# Side-chain replacements in a minibinder against a DUF433 protein

The starting design was a 69-residue helical minibinder set against a DUF433 domain-containing protein from Cyanobacteriota.

Target sequence: MTLNNLLEMKGIIHRDPDIMSGVPVFKGTRVPLQTFFDYLEGDGGLAEFIDDFPYLKSQVMRVLESAAKLLIAQERSA

Starting binder sequence: SRRARRFFRLLRRLSRRAIREVERGRLNLTRLARRVRREFRRRGFSREEAILAILFVLYVAPRAQEALQ

Computed backbone of the complex, before any changes:
């Protein structure tokens, strides 16, 4: 199972052909998940993303938790 | 797989380093994310794998800080 599929299953992200040509976006917004990842790799990081998109703070925390739990499950299966 | 074991060994090393920074009162999430990305990419892991590692470390380090308080 991929992170993106897990996040969509949890309702954190959504794919709709009419929204950003079907790229994964945070549910209920036009903000791509990739924009969040780009921020993490950038100079301002997580803090800057939260400053720019404060309404996504709870969903960002759900992304972090989901990724961590996915990795823990993958390690246990290795 | 050998790749999976290498991934988790590095992830554990960087997580322990992050927790030591928490214990010393030096946690900086932006710097932490950059270190994690650099270390994973230098060892031949993909961008996607490095992002997963960043997400993991950004999850565990603040929780360790909360637990110490």
């Amino acid at each position: 199972m991929t992170l993106n599929n897990l996040l969509e299953m949890k309702g954190i992200i959504h794919r709709d052909p009419d929204i950003m040509s079907g790229v994964p976006v945070f549910k209920g917004t036009r903000v791509p998940l990739q924009t969040f990842f780009d921020y993490l790799e950038g100079d301002g990081g997580l803090a800057e993303f939260i400053d720019d998109f404060p309404y996504l703070k709870s969903q960002v925390m759900r992304v972090l938790e989901s990724a961590a739990k996915l990795l823990i499950a993958q390690e246990r299966s290795a | 797989s050998r790749r999976a074991r290498r991934f988790f060994r590095l992830l554990r090393r960087l997580s322990r380093r992050a927790i030591r920074e928490v214990e010393r009162g030096r946690l900086n999430l932006t710097r932490l994310a950059r270190r994690v990305r650099r270390e994973f990419r230098r060892r031949g892991f993909s961008r996607e794998e490095a992002i997963l590692a960043i997400l993991f470390v950004l999850y565990v380090a603040p929780r360790a800080q909360e637990a110490l308080q």

All structures and binding effects here were computed, not measured, and may be mistaken.

The binder's third helix supplied most of the interface. Its Ile51, Leu52, Ile54, Leu55, Phe56, Leu58 and Tyr59 covered a largely hydrophobic target surface that included Phe37, Leu40, Leu64 and Leu71. From the first helix, Phe7 and Phe8 also rested on target Leu71. Binder arginines met acidic target residues: Arg12 paired with Glu75, Arg34 with Asp43, and Arg47 with Asp38 and Glu41, while Arg37 lay against Glu41.

Each trial was compared with the parent sequence, meaning the best design up to that point. Replacements always refer to the binder.

## Trial 1: Phe8Thr

Phe8Thr likely made a far poorer binder than the parent sequence. The phenylalanine had lain against target Leu71, Gln74 and Glu75, whereas threonine reached only Glu75. Contacts also shifted elsewhere, but the simplest inference is that a small polar side chain could not cover this stretch of helix.

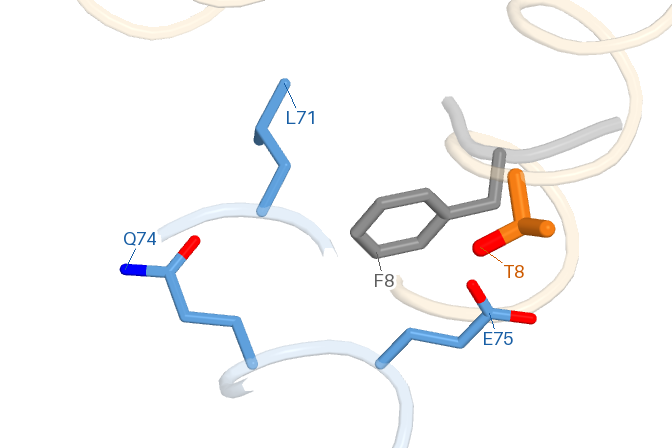
Phe8Thr, with the old side chain in gray, the new one in orange, and target Leu71, Gln74 and Glu75 in blue. Dashes in these pictures mark polar contacts in a single prediction; the text counts only contacts that most of the models share.

## Trial 2: Phe8Ile

The predicted effect of Phe8Ile on affinity was strongly detrimental. The variant could not be placed reliably, so its contacts were unknown. Isoleucine is nonpolar but branched, which suggests that hydrophobicity alone could not substitute for a flat ring against target Leu71.

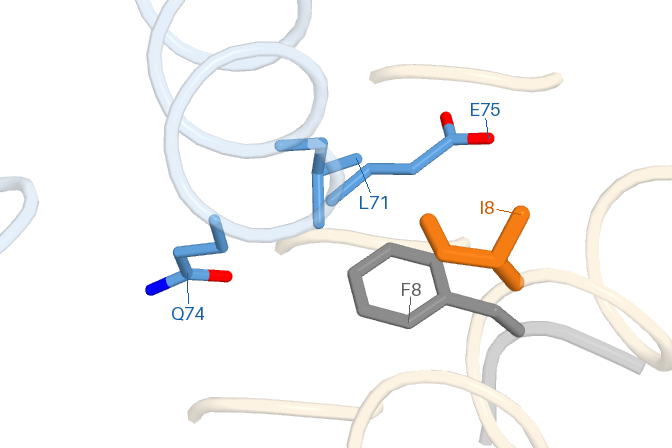
Phe8Ile beside target Leu71, Gln74 and Glu75.

## Trial 3: Leu55Asp + Phe56Leu

The binder bearing Leu55Asp + Phe56Leu was predicted to engage the target far less tightly than the parent sequence. Leu55 had nestled among target Phe36, Leu40, Val63, Leu64 and Ala67, and Phe56 against target Ala68, Leu71 and Ile72. No dependable arrangement emerged for the variant. Burying a carboxylate among such residues is probably costly, although the lost ring may also have mattered.

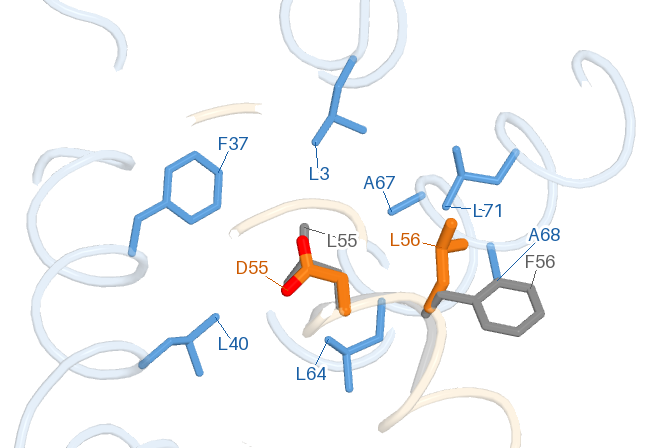
Leu55Asp + Phe56Leu overlaid on the earlier design's pose, near target Leu40, Leu64, Ala67, Ala68 and Leu71.

## Trial 4: Leu11Tyr + Arg47Phe

With Leu11Tyr + Arg47Phe, predicted affinity fell sharply. Leu11, on the first helix, had only grazed target Leu71, while Arg47 had formed salt bridges with target Asp38 and Glu41. The variant's placement was uncertain. Phenylalanine cannot pair with those acids, but that loss could not be separated from the tyrosine's added bulk.

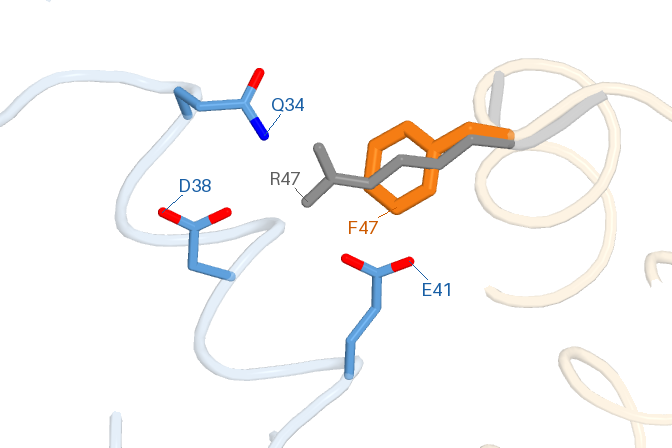
Arg47Phe overlaid on the earlier design's pose, near target Gln34, Asp38 and Glu41.

## Trial 5: Thr30Tyr

Thr30Tyr gave what was expected to be a much poorer binder than the parent sequence. Thr30, on the second helix, had skimmed the target from Gly42 to Gly45. Tyrosine leaned on target Gly42 and Asp43 and hydrogen-bonded to the latter. These added contacts did not explain the decline.

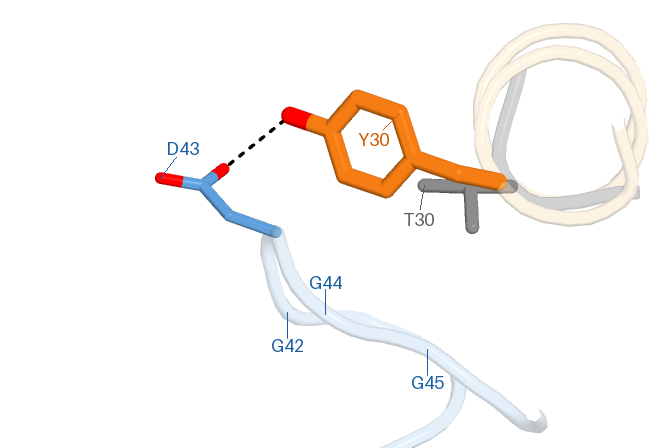
Thr30Tyr beside target Gly42, Asp43, Gly44 and Gly45.

## Trial 6: Phe8His

The computed effect of Phe8His on affinity was very unfavorable. Histidine still met target Leu71 and Glu75 but lost Gln74. Elsewhere, binder Thr30 and Leu52 gained contacts, while Leu55 left target Leu40. A smaller, more polar ring may have been a poor partner for the target's Leu71.

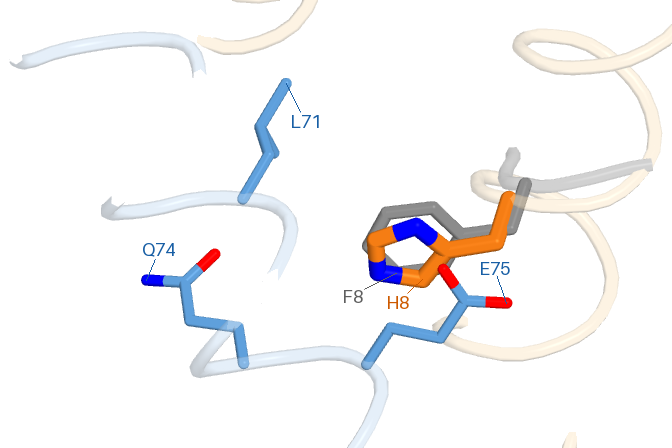
Phe8His near target Leu71, Gln74 and Glu75.

## Trial 7: Tyr59Phe

The binder bearing Tyr59Phe was predicted to hold the target about as tightly as the parent sequence. Either ring lay against target Leu64, Glu65 and Ala68, so the hydroxyl appeared dispensable. The parent sequence kept its tyrosine.

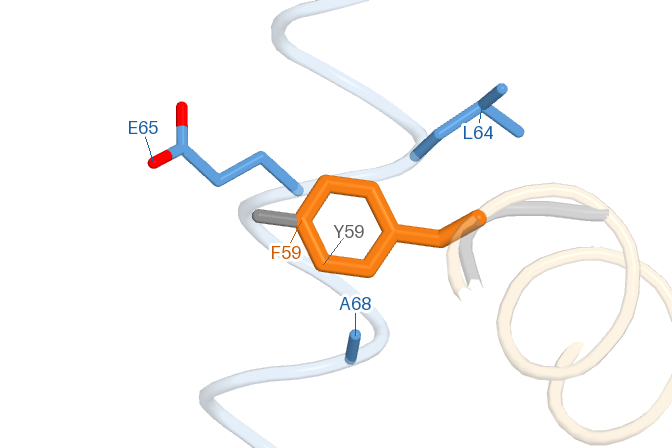
Tyr59Phe beside target Leu64, Glu65 and Ala68.

## Trial 8: Phe8Tyr

With Phe8Tyr, predicted affinity stayed roughly level, and the replacement was not adopted. Tyrosine rested on target Leu71 and Glu75 and hydrogen-bonded to their backbone. Like histidine, it lost target Gln74, so that contact alone did not account for the differences at this position. What the tolerated residues shared was a six-membered aromatic ring.

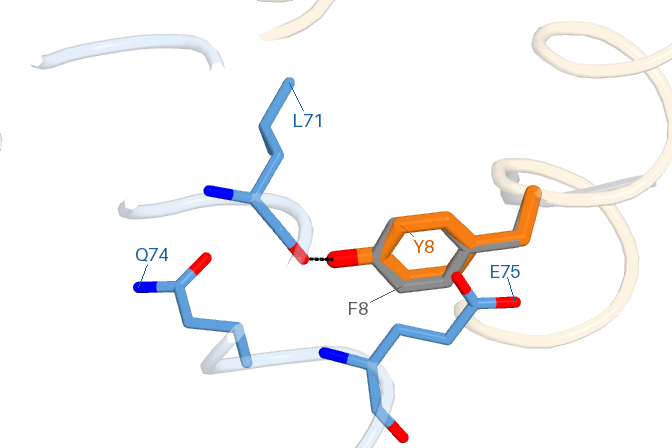
Phe8Tyr alongside target Leu71, Gln74 and Glu75.

## Trial 9: Phe8Gln + Tyr59Leu

Phe8Gln + Tyr59Leu was predicted to make a far weaker binder than the parent sequence. The pair removed the rings that had covered target Leu71 and Leu64, respectively, and yielded no trustworthy bound structure. Earlier trials made the loss of Phe8 a plausible cause, but the leucine's share was unresolved.

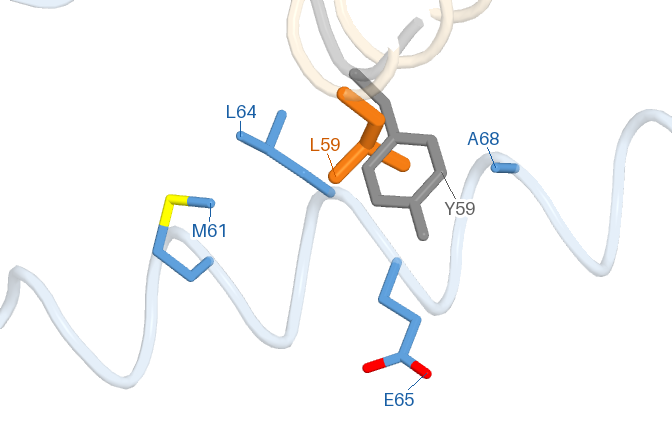
Tyr59Leu near target Met61, Leu64, Glu65 and Ala68.

## Trial 10: Arg37Lys + Arg47Tyr

The expected effect of Arg37Lys + Arg47Tyr on affinity was severely detrimental. Lys37, on the second helix, stayed against target Glu41 and formed a salt bridge with it. Tyr47 hydrogen-bonded to target Gln34 but gave up the arginine's bridges to Asp38 and Glu41, and binder Phe56 slipped off target Ile72. As in trial 4, losing the charge at position 47 may have been costly, though neither trial isolated it.

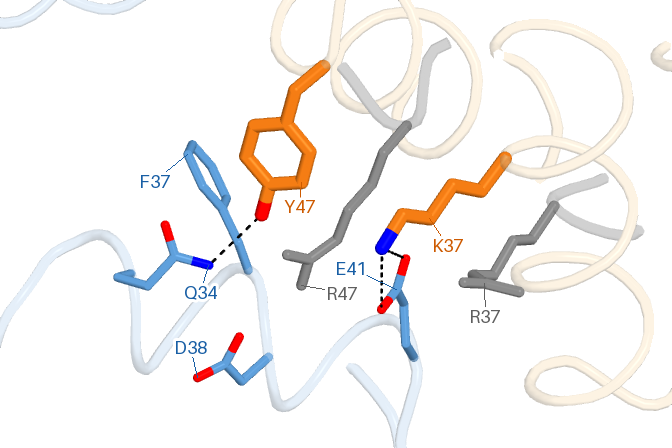
Arg37Lys + Arg47Tyr beside target Gln34, Phe37, Asp38 and Glu41.

## Trial 11: Arg12Lys

The binder bearing Arg12Lys was expected to engage the target about as tightly as the parent sequence. Lysine preserved the salt bridge to target Glu75, suggesting that either positive side chain could serve. Arginine stayed in place.

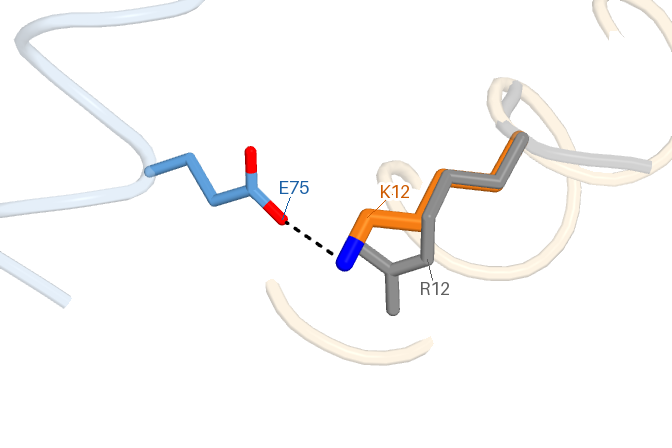
Arg12Lys next to target Glu75.

## Trial 12: Arg47Thr + Leu55Ile

With Arg47Thr + Leu55Ile, computed affinity dropped steeply. The new contacts could not be established. Threonine lacked the charge that had paired with target Asp38 and Glu41, and isoleucine, which branches closer to the backbone than leucine, may have fitted poorly beside target Phe36 and Leu64. Either or both could have been responsible.

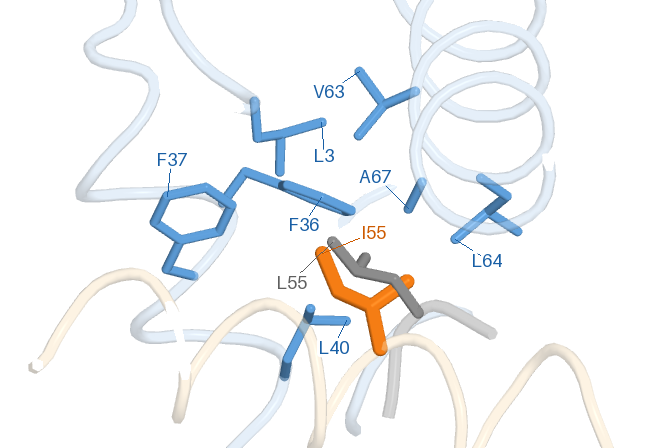
Leu55Ile among target Phe36, Phe37, Leu40, Val63, Leu64 and Ala67.

## Trial 13: Phe56Tyr

Phe56Tyr left the binder likely on par with the parent sequence and was not carried forward. The ring remained on target Ala68 and Leu71 but no longer reached Ile72, a contact that apparently could be spared.

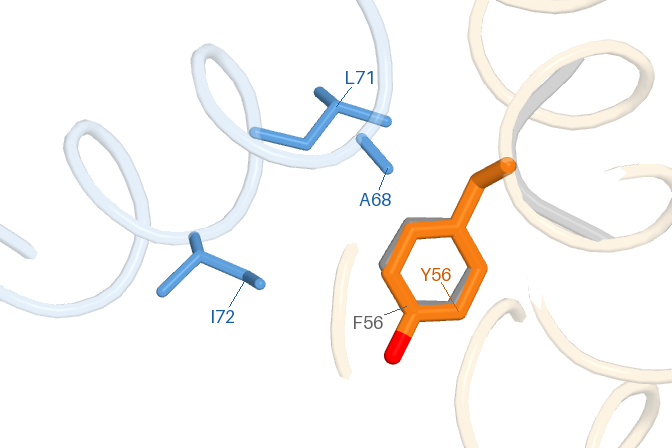
Phe56Tyr beside target Ala68, Leu71 and Ile72.

## Trial 14: Thr30Asn + Ile51Met

The predicted effect of Thr30Asn + Ile51Met on affinity was beneficial, and this variant became the parent sequence. Where threonine had only brushed the target loop, asparagine hydrogen-bonded to the backbone of Asp43 and Gly44. Methionine kept the isoleucine's contacts with target Phe37 and Glu41 and added Leu40. Nearby, binder Leu55 traded target Leu40 for Phe37, and binder Leu58 picked up Leu40.

A short amide suits the exposed backbone of a glycine-rich loop, and flexible methionine can reach further across a hydrophobic patch. Both were plausible contributors, but neither was tested alone.

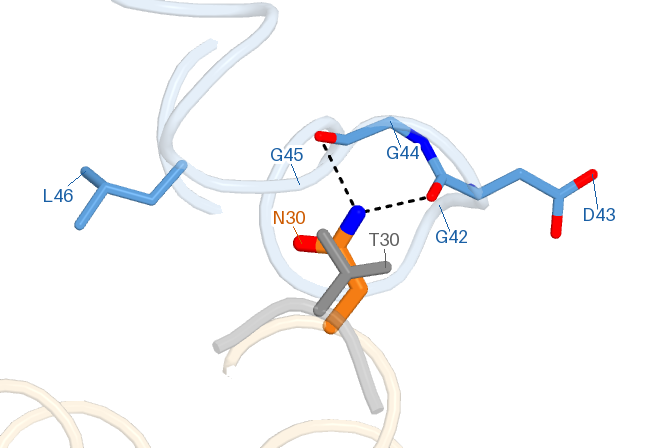
Thr30Asn beside the target segment from Gly42 to Leu46.

## Trial 15: Arg37His + Leu55Tyr

The binder bearing Arg37His + Leu55Tyr was predicted to engage the target much less tightly than the new parent sequence. In that parent, Arg37 had formed a salt bridge with target Glu41, and Leu55 had sat among target Phe36, Phe37, Val63, Leu64 and Ala67. The variant found no convincing placement. Tyrosine may have overfilled the pocket, while histidine, usually neutral, may have paired poorly with the acid.

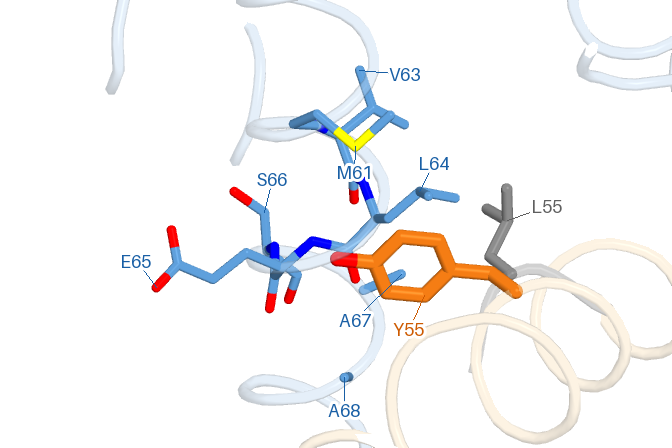
Leu55Tyr overlaid on the earlier design's pose, near target Val63, Leu64, Ala67 and Ala68.

## Trial 16: Asn30Tyr

With Asn30Tyr, predicted affinity went far down. The asparagine's hydrogen bonds to the backbone of target Asp43 and Gly44 gave way to the arrangement of trial 5: a ring against Gly42 and Asp43, with a hydrogen bond to Asp43. Tyrosine fared badly in both backgrounds, perhaps because of its bulk, though the contacts showed no clear cause.

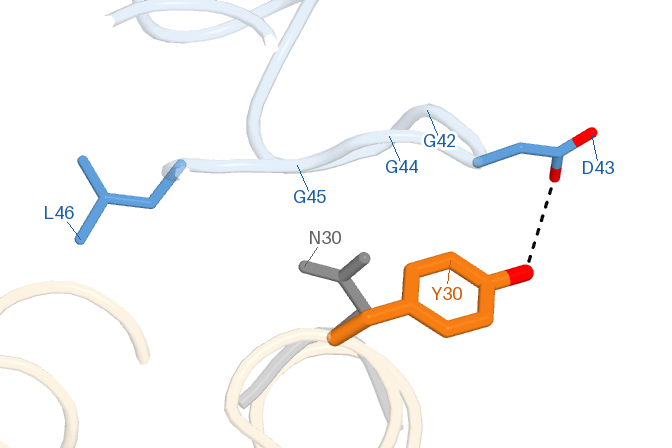
Asn30Tyr near target Gly42, Asp43, Gly44, Gly45 and Leu46.

## Trial 17: Pro62Leu

Pro62Leu was predicted to make a better binder than the parent sequence, and it was kept. The proline, in the third helix, had made no lasting contact with the target. Leucine reached target Met61, although binder Leu58 let go of target Leu40 and Leu64. The gain may have come from the new hydrophobic contact, from removing a proline that could distort the helix, or from both.

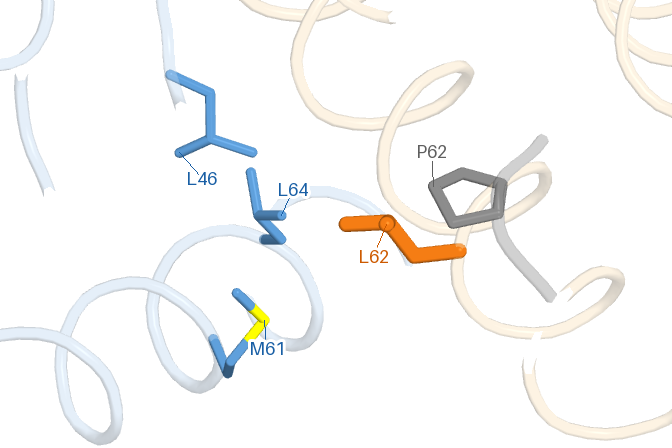
Pro62Leu beside target Leu46, Met61 and Leu64.

## The resulting design

The best design carried Thr30Asn + Ile51Met + Pro62Leu. It was predicted to bind far better than the starting design, and its interface was modelled with confidence.

Final binder sequence: SRRARRFFRLLRRLSRRAIREVERGRLNLNRLARRVRREFRRRGFSREEAMLAILFVLYVALRAQEALQ

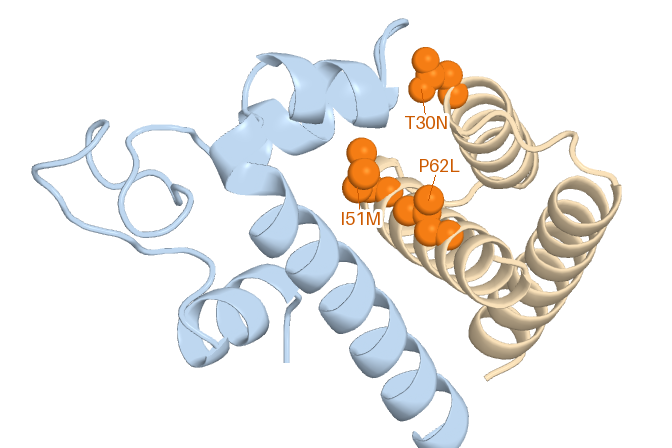
The whole final complex, with the target in pale blue, the binder in pale orange, and the side chains from Thr30Asn + Ile51Met + Pro62Leu as orange spheres.

## What this target wants from a binder

The predictions favored a hydrophobic face along the binder's third helix: Met51 on target Phe37 and Leu40, Leu52 on target Leu3 and Leu71, Leu55 among target Phe36, Leu64 and Ala67, and Leu62 on target Met61. Aromatic rings at binder positions 7, 8, 56 and 59 covered the target helix from Leu64 to Glu75, with phenylalanine and tyrosine scoring alike at the last three.

Around this core, the favored design placed Asn30 against the backbone of the target loop, Arg47 against target Asp38 and Glu41, and Arg37 beside that same glutamate. Either arginine or lysine at binder position 12 suited target Glu75.

The predictions argued most directly against threonine, isoleucine or histidine at position 8 and tyrosine at position 30, and they preferred leucine to proline at position 62. They also disfavored an uncharged residue at position 47 and a charged, β-branched or bulky one at position 55, although those changes were only ever tried alongside another replacement.